A phenylalanine stood out in the target, a response regulatory domain-containing protein from Acidobacteriota. It sat in a loop beside a leucine-rich helix, forming a greasy patch bordered by charged side chains. A script made swaps in a nanobody against this site, each step starting from the best design so far, the incumbent. Every structure and effect on binding here was a prediction model's presumably sensible guess, and none was measured.

Target sequence: MESVRVLLVDDEAALLDLLKKYLERLGYEVDACAAPEDAVACFDADPKRYAVVLTDLTLPGMNGEQLLEHMMGRNPALRAIITSGYPYVPRSKNIVFLQKPFLPKMLAEAIGKVVKKPGA

Starting nanobody: QVQLQESGGGLVQAGDSLRLSCAASGRTDSIVLIGWFRQAPGKEREFVAGIFWDDGSTHYADFVKGRFTISRDNVKNTVYLQMNSLKPEDTAVYYCAALYFGSDDDSGGPSLYWGQGTQVTVSS

In silico complex, binder last:
Amino acid sequence: MESVRVLLVDDEAALLDLLKKYLERLGYEVDACAAPEDAVACFDADPKRYAVVLTDLTLPGMNGEQLLEHMMGRNPALRAIITSGYPYVPRSKNIVFLQKPFLPKMLAEAIGKVVKKPGA
Amino acid sequence: QVQLQESGGGLVQAGDSLRLSCAASGRTDSIVLIGWFRQAPGKEREFVAGIFWDDGSTHYADFVKGRFTISRDNVKNTVYLQMNSLKPEDTAVYYCAALYFGSDDDSGGPSLYWGQGTQVTVSS
């Protein structure tokens, strides 16, 4: 099975650097973007490249929900994880919500369930 | 809470070595990994090297090119950055940061705890 590629979006660049290392240790390939505009550009270059988009809900300018609406418009089968310190109800069954704070294993399990689709 | 304190910076000549220390205190058993970052004047802070707290596996930025080595002492809860063959472009404030998934407040989520930084100056 090919390595699973994750698009990781969060506005704290240093946090992205370390989260990227953590996810890579779990066996994922990770592209990390600090700005939603960069995430859109990276995604639009190949909308099928990513098995999952992991984004914070709170981002400067375009929030994580708006970001995912764009991406899911390009790829309706996209699976995603939104993280937030505030309650959030996903509008799509393709979106999983992780309310902060969460343990490292909860993030790992959420990604694993998202990329383990039925009949894959 | 996790607190980080850097030390070991200073003024050296090109080609010299320095060893930076990052002493961790508080709830250190909750640290996932520690990374070294650096920030030169007028530049963005950039990743240098990182070490996982549990098994000590390491990662390096490409610009390091084998000149720097990150390590740790579990007894002292201290992470080291051995910096060899220093160049003037290595001049920066060096910070350590701990990736920590727990929260001490309601902001939640994965976050970083930062040290105060230690200055490294390399003269030609």

Numbering ran sequentially along each chain, with no antibody scheme. At the start, the binder's CDR3 covered the greasy patch and its framework residues Phe37, Phe47 and Trp114 rested on the helix. In CDR2, Asp54 and Asp55 formed salt bridges with target Arg25.

The first step paired p.Phe101Val with p.Gly109Trp in CDR3, and predicted affinity fell sharply. Binder Phe101 had nestled among target Leu19, Tyr22, Phe102, Leu103, Pro104 and Leu107, while Gly109 only grazed target Lys100 and Pro101. The variant could not be placed reliably. Valine may have underfilled the ring's space, or tryptophan may have crowded the loop.

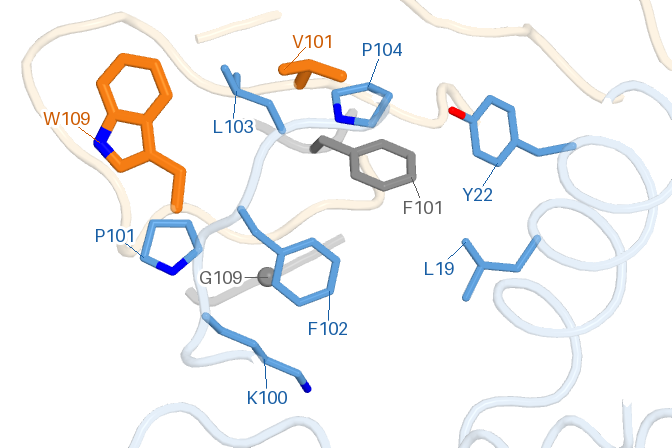
The p.Phe101Val and p.Gly109Trp variant laid onto the earlier pose, with old side chains gray, new ones orange and target residues, including Tyr22, Lys100 and Phe102, blue. Only one of the repeated predictions is pictured each time, with dashes for its possible hydrogen bonds; only those that persist from model to model count as bonds in the text.

With p.Leu33Met in CDR1 and p.Ser107Lys in CDR3, computed binding went up. Binder Met33 kept leucine's contact with target Leu18 and also reached Lys21, as suits a longer, flexible side chain. Neither residue at binder position 107 touched the target steadily. Methionine was thus the likelier cause, though untested alone, and both swaps entered the incumbent.

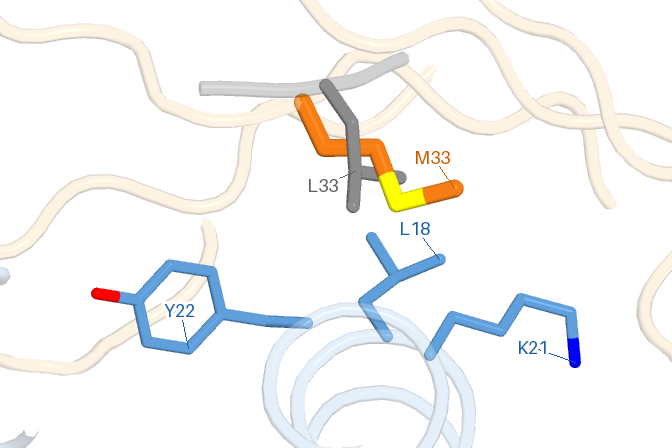
The p.Leu33Met swap beside target Leu18, Lys21 and Tyr22.

Combining p.Ser103Met and p.Leu112Asp in CDR3 gave a far poorer predicted binder. Binder Ser103 had merely brushed target Pro101, but Leu112 had lain against target Ala14 and Leu15. No trustworthy pose emerged. Putting a charge on that nonpolar surface was a plausible cause, although methionine could have contributed.

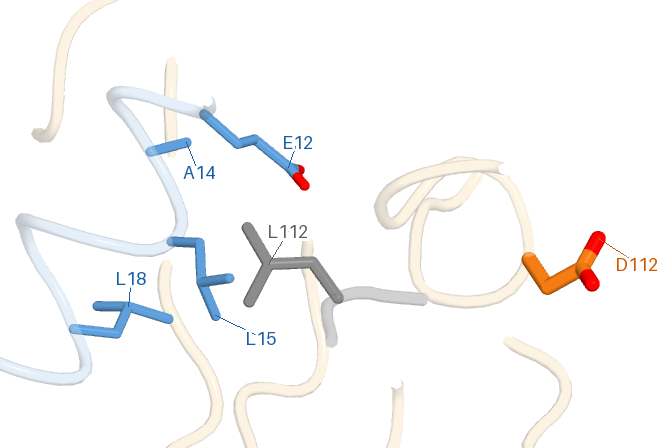
The p.Leu112Asp swap laid onto the earlier pose, near target Glu12, Ala14, Leu15 and Leu18.

On its own, p.Pro110Phe in CDR3 ranked worse. Proline had touched target Leu19 and Phe102, and the ring additionally reached Leu15, Leu54, Thr83 and Leu107. Hydrogen bonds appeared with target Glu12, Lys100 and Phe102, while binder Phe101 lost target Leu103. The richer contacts did not explain the decline, and proline stayed.

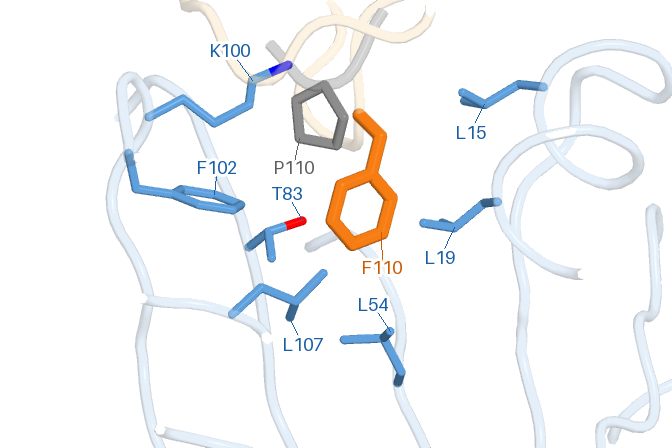
The p.Pro110Phe swap among target Leu15, Leu19, Leu54, Thr83 and Phe102.

Next came p.Phe101Tyr and p.Gly102Thr, and the design was predicted to bind much worse. Binder Gly102 had been in faint contact with target Pro101 and Leu103, and the variant had no dependable pose. Tyrosine's hydroxyl may have been unwelcome in the greasy surroundings of Phe101, or threonine may have restricted a backbone that needed glycine's freedom.

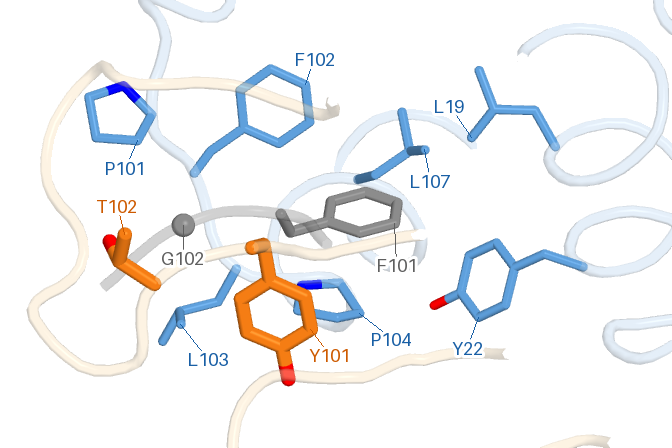
The p.Phe101Tyr and p.Gly102Thr variant laid onto the earlier pose, near target Tyr22, Pro101, Phe102 and Leu103.

Predicted affinity fell with p.Val32Leu in CDR1 and p.Leu99Ile in CDR3. Binder Leu32 added target Pro104 to its contact with Tyr22, but Ile99 only skimmed target Leu15 and Leu18, where leucine had packed against Leu18 and Leu19. The pose moved, bringing binder Phe101 and Ser103 onto the target's loop while Met33 and Phe37 lost helix contacts. Either the added bulk or isoleucine's earlier branching could have unsettled the fit.

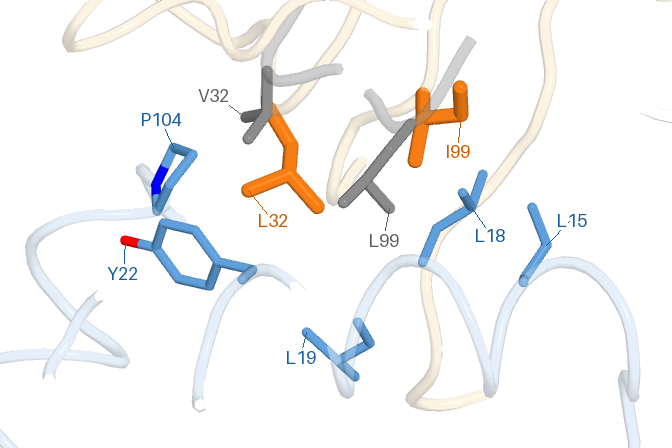
The p.Val32Leu and p.Leu99Ile swaps with target Leu15, Leu18, Leu19, Tyr22 and Pro104.

When p.Phe101Tyr was paired with p.Pro110Leu, computed binding went down steeply. Both original residues had packed against target Leu19 and Phe102, and the variant's placement was uncertain. Tyr101 had now featured in two such results, which cast suspicion on its hydroxyl without isolating it.

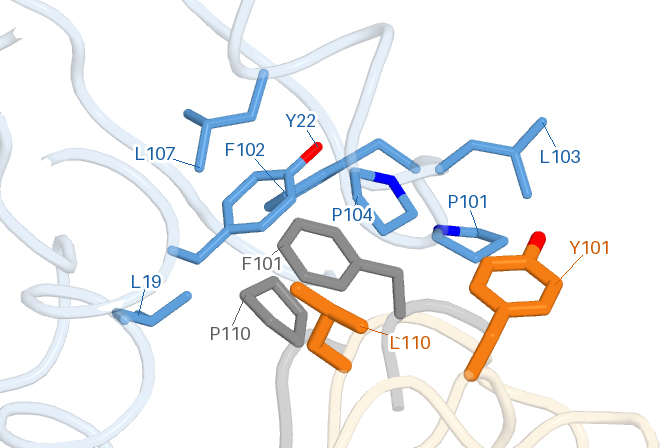
The p.Phe101Tyr and p.Pro110Leu swaps near target Leu19, Tyr22, Phe102 and Leu107.

The step joining p.Ser30Tyr in CDR1 to p.Pro110Phe produced a better predicted binder. Binder Ser30 had made no lasting contact, whereas Tyr30 lay across target Pro101, Phe102 and Leu103. Phe110 reached target Leu15, Leu19, Leu54, Thr83 and Leu107, and its backbone hydrogen-bonded to Asp56 and Thr83. Binder Gly109 and Ser111 bonded to target Lys100, while Phe101 gained a backbone bond to target Phe102 but left Tyr22 and Leu103.

Since Phe110 alone had ranked worse, Tyr30 made the difference, perhaps by covering the part of the target's loop that binder Phe101 had vacated. Both swaps were carried forward.

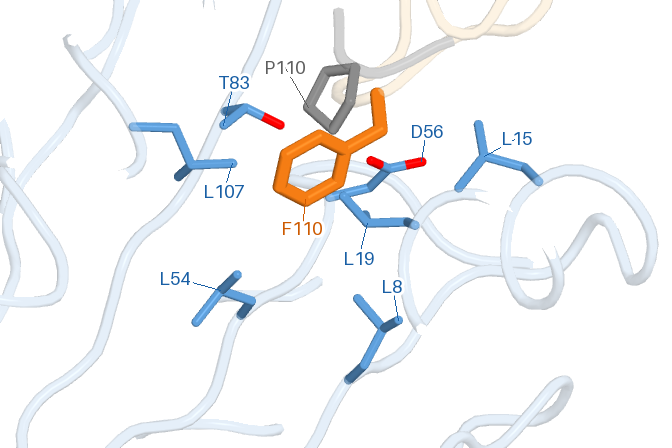
The p.Pro110Phe swap, with the old binder laid onto the new pose, among target Leu15, Leu19, Leu54, Asp56 and Thr83.

The CDR1 swap p.Ile31Leu left predicted affinity about level. Either side chain only grazed target Pro104, so the shape of the branch probably mattered little. The incumbent kept isoleucine.

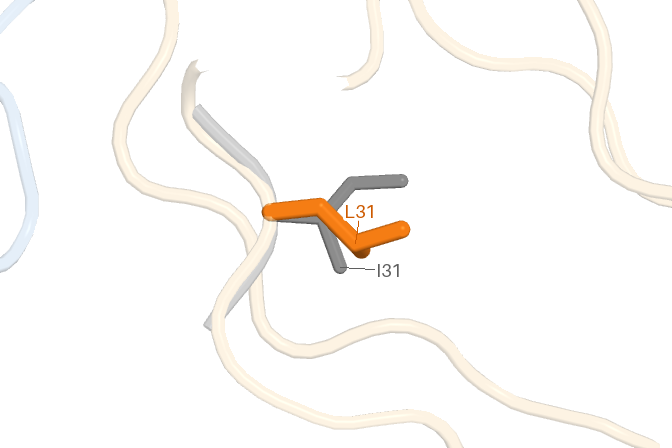
The p.Ile31Leu swap, with no target residue close enough to be drawn.

Together, p.Gly109Ile and p.Phe110Leu ranked about the same as the incumbent. Binder Leu110 retained only target Leu15 and Leu19. Ile109 packed against target Asp10, Leu19, Leu54, Thr55 and Asp56, and bonded through its backbone to Asp10 instead of Asp56 and Lys100. The pose shifted, loosening the hold of binder Met33 and Phe37 on the helix. Isoleucine may have made up for the smaller neighbor, but neither swap was kept.

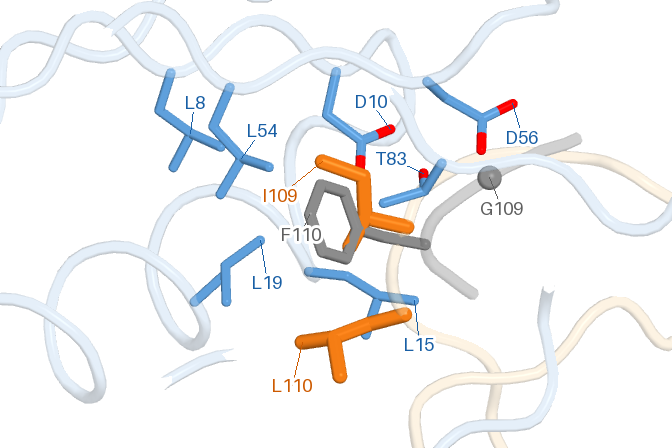
The p.Gly109Ile and p.Phe110Leu swaps near target Asp10, Leu15, Leu19, Leu54 and Asp56.

With p.Phe110Asn, the nanobody was predicted to bind worse. The ring's packing and the position's backbone bonds disappeared, leaving asparagine in glancing contact with target Glu12 and Lys100. A small polar amide was presumably a poor match for a leucine-lined pocket.

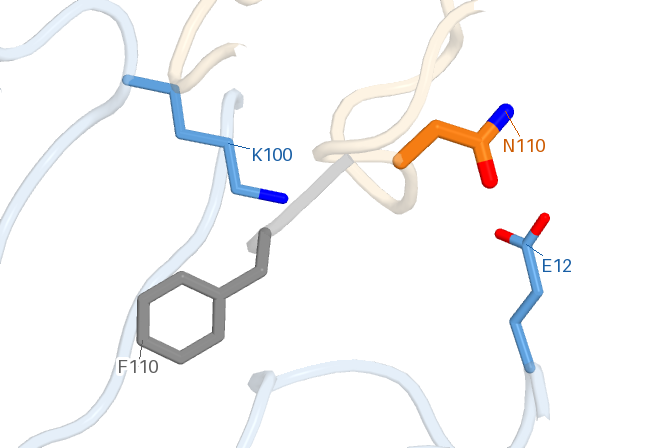
The p.Phe110Asn swap, with the old binder laid onto the new pose, beside target Glu12 and Lys100.

After p.Tyr30Gly, predicted affinity fell a long way. Glycine could not replace the ring's contacts with target Pro101, Phe102 and Leu103. Binder Phe101 and Ser111 also lost their hydrogen bonds to that loop, and Phe52 left target Lys21. The tyrosine therefore seemed to steady the interface well beyond its own patch.

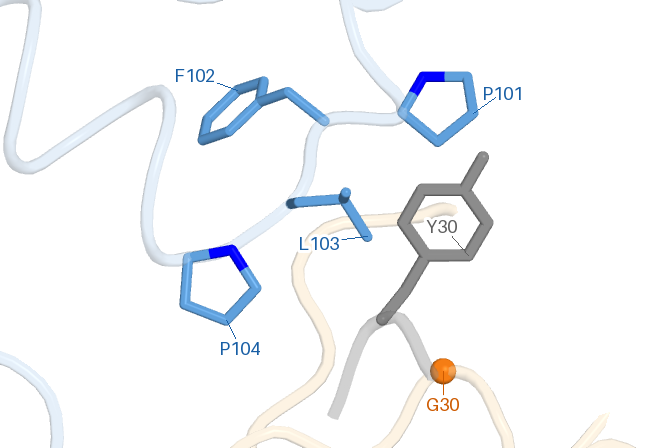
The p.Tyr30Gly swap beside target Pro101, Phe102, Leu103 and Pro104.

A design carrying p.Tyr30Pro and, in CDR2, p.Phe52Tyr ranked far worse. Binder Pro30 scarcely reached target Phe102 and Pro104. Tyr52 kept the packing against target Tyr22 and Arg25 and hydrogen-bonded to the backbone of Lys21, a residue that binder Met33 no longer touched. Given the glycine result, losing Tyr30 was the likelier cause, leaving the worth of Tyr52 unknown.

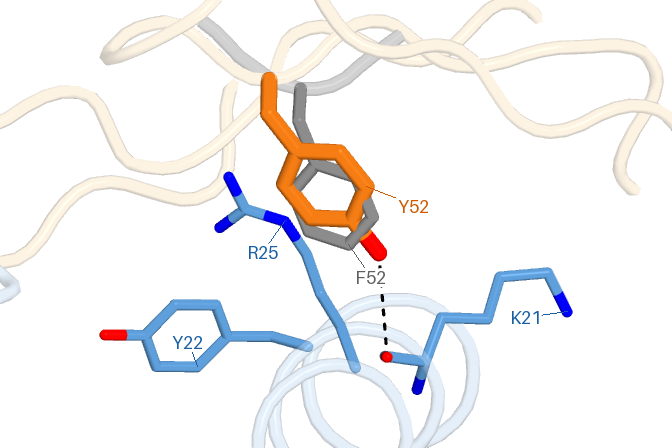
The p.Phe52Tyr swap beside target Lys21, Tyr22 and Arg25.

Computed binding went up with p.Val32Ala. Binder Val32 by then touched both target Tyr22 and Pro104, and alanine did the same. Elsewhere, binder Leu99 gained target Leu15, and Gly108 took over Gly109's bond to target Lys100, while Phe110 lost target Leu107 and Trp114 lost its bond to Glu12. These trades offered no clear explanation, though a smaller side chain may have let the binder settle more comfortably. Ala32 joined the incumbent.

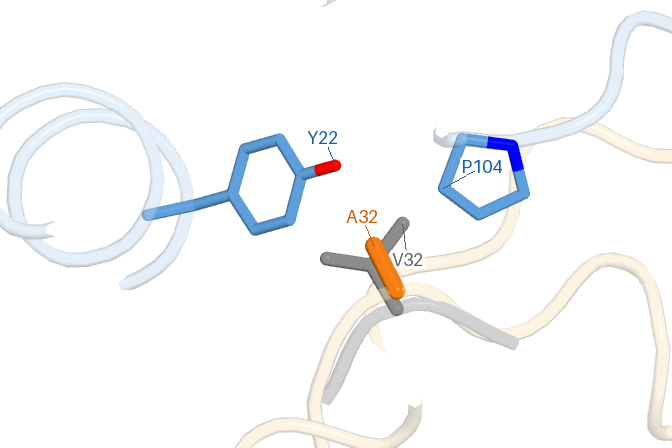
The p.Val32Ala swap beside target Tyr22 and Pro104.

The CDR3 pair p.Gly109Tyr and p.Leu112Phe made a much poorer predicted binder. Binder Tyr109 packed against target Asp56, but its backbone bond moved from that residue to Lys100. Phe112 kept target Ala14 and Leu15 and exchanged Glu12 for Leu18. The contacts hardly accounted for so large a drop, although either ring might have strained the loop.

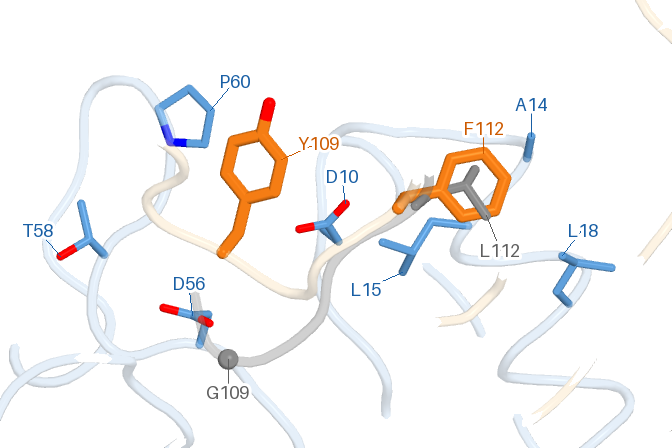
The p.Gly109Tyr and p.Leu112Phe swaps, with the old binder laid onto the new pose, near target Ala14, Leu15, Leu18 and Asp56.

With p.Gly109Arg alone, predicted affinity fell. Arginine formed a salt bridge with target Asp11, and its backbone bonded to Lys100 instead of Asp56. Binder Gly108 lost its own bond to target Lys100, and Leu99 left target Leu15. The new charge pair apparently did not repay the rearrangement.

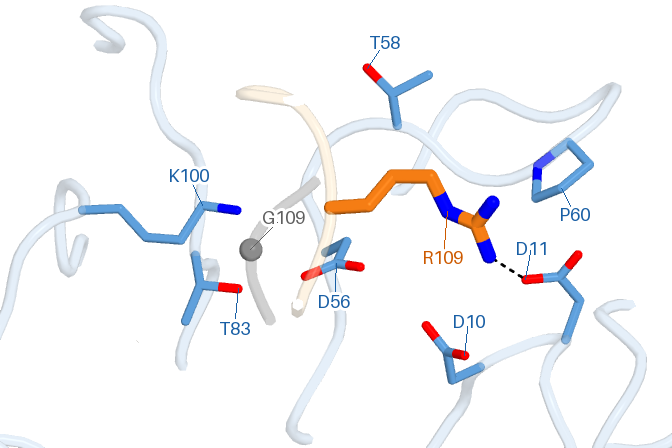
The p.Gly109Arg swap near target Asp10, Asp11, Asp56 and Lys100.

The best design overall carried p.Ser30Tyr, p.Val32Ala, p.Leu33Met, p.Ser107Lys and p.Pro110Phe. It had a confidently modelled interface and was predicted to bind far better than the starting nanobody.

Final nanobody: QVQLQESGGGLVQAGDSLRLSCAASGRTDYIAMIGWFRQAPGKEREFVAGIFWDDGSTHYADFVKGRFTISRDNVKNTVYLQMNSLKPEDTAVYYCAALYFGSDDDKGGFSLYWGQGTQVTVSS

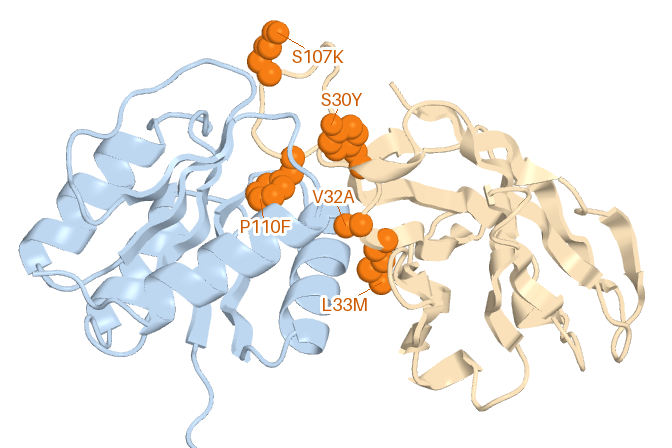
The whole final complex, with the target pale blue, the binder pale orange and side chains that differ from the start as orange spheres.

For this target, the predictions favored aromatic rings around the Phe102 loop: tyrosine at binder position 30, phenylalanine at 101 and, with Tyr30 present, phenylalanine at 110 in the pocket by target Leu19 and Leu54. Along the helix, they favored small Ala32 and nonpolar Met33, Leu99 and Leu112, backed by the framework rings and Phe52. At the polar edges, the best design paired binder Asp54 and Asp55 with target Arg25, and binder Asp104 with target Lys100, though none of these was varied. The backbone of binder residues 107 to 109 supplied hydrogen bonds, and no replacement improved on Gly109.

The clearest things to avoid were removing the ring at binder position 30, asparagine at 110 and arginine at 109. Replacing Phe101 or Leu112 also looked risky, though both were changed only in pairs. Extra contacts alone did not ensure better predicted binding.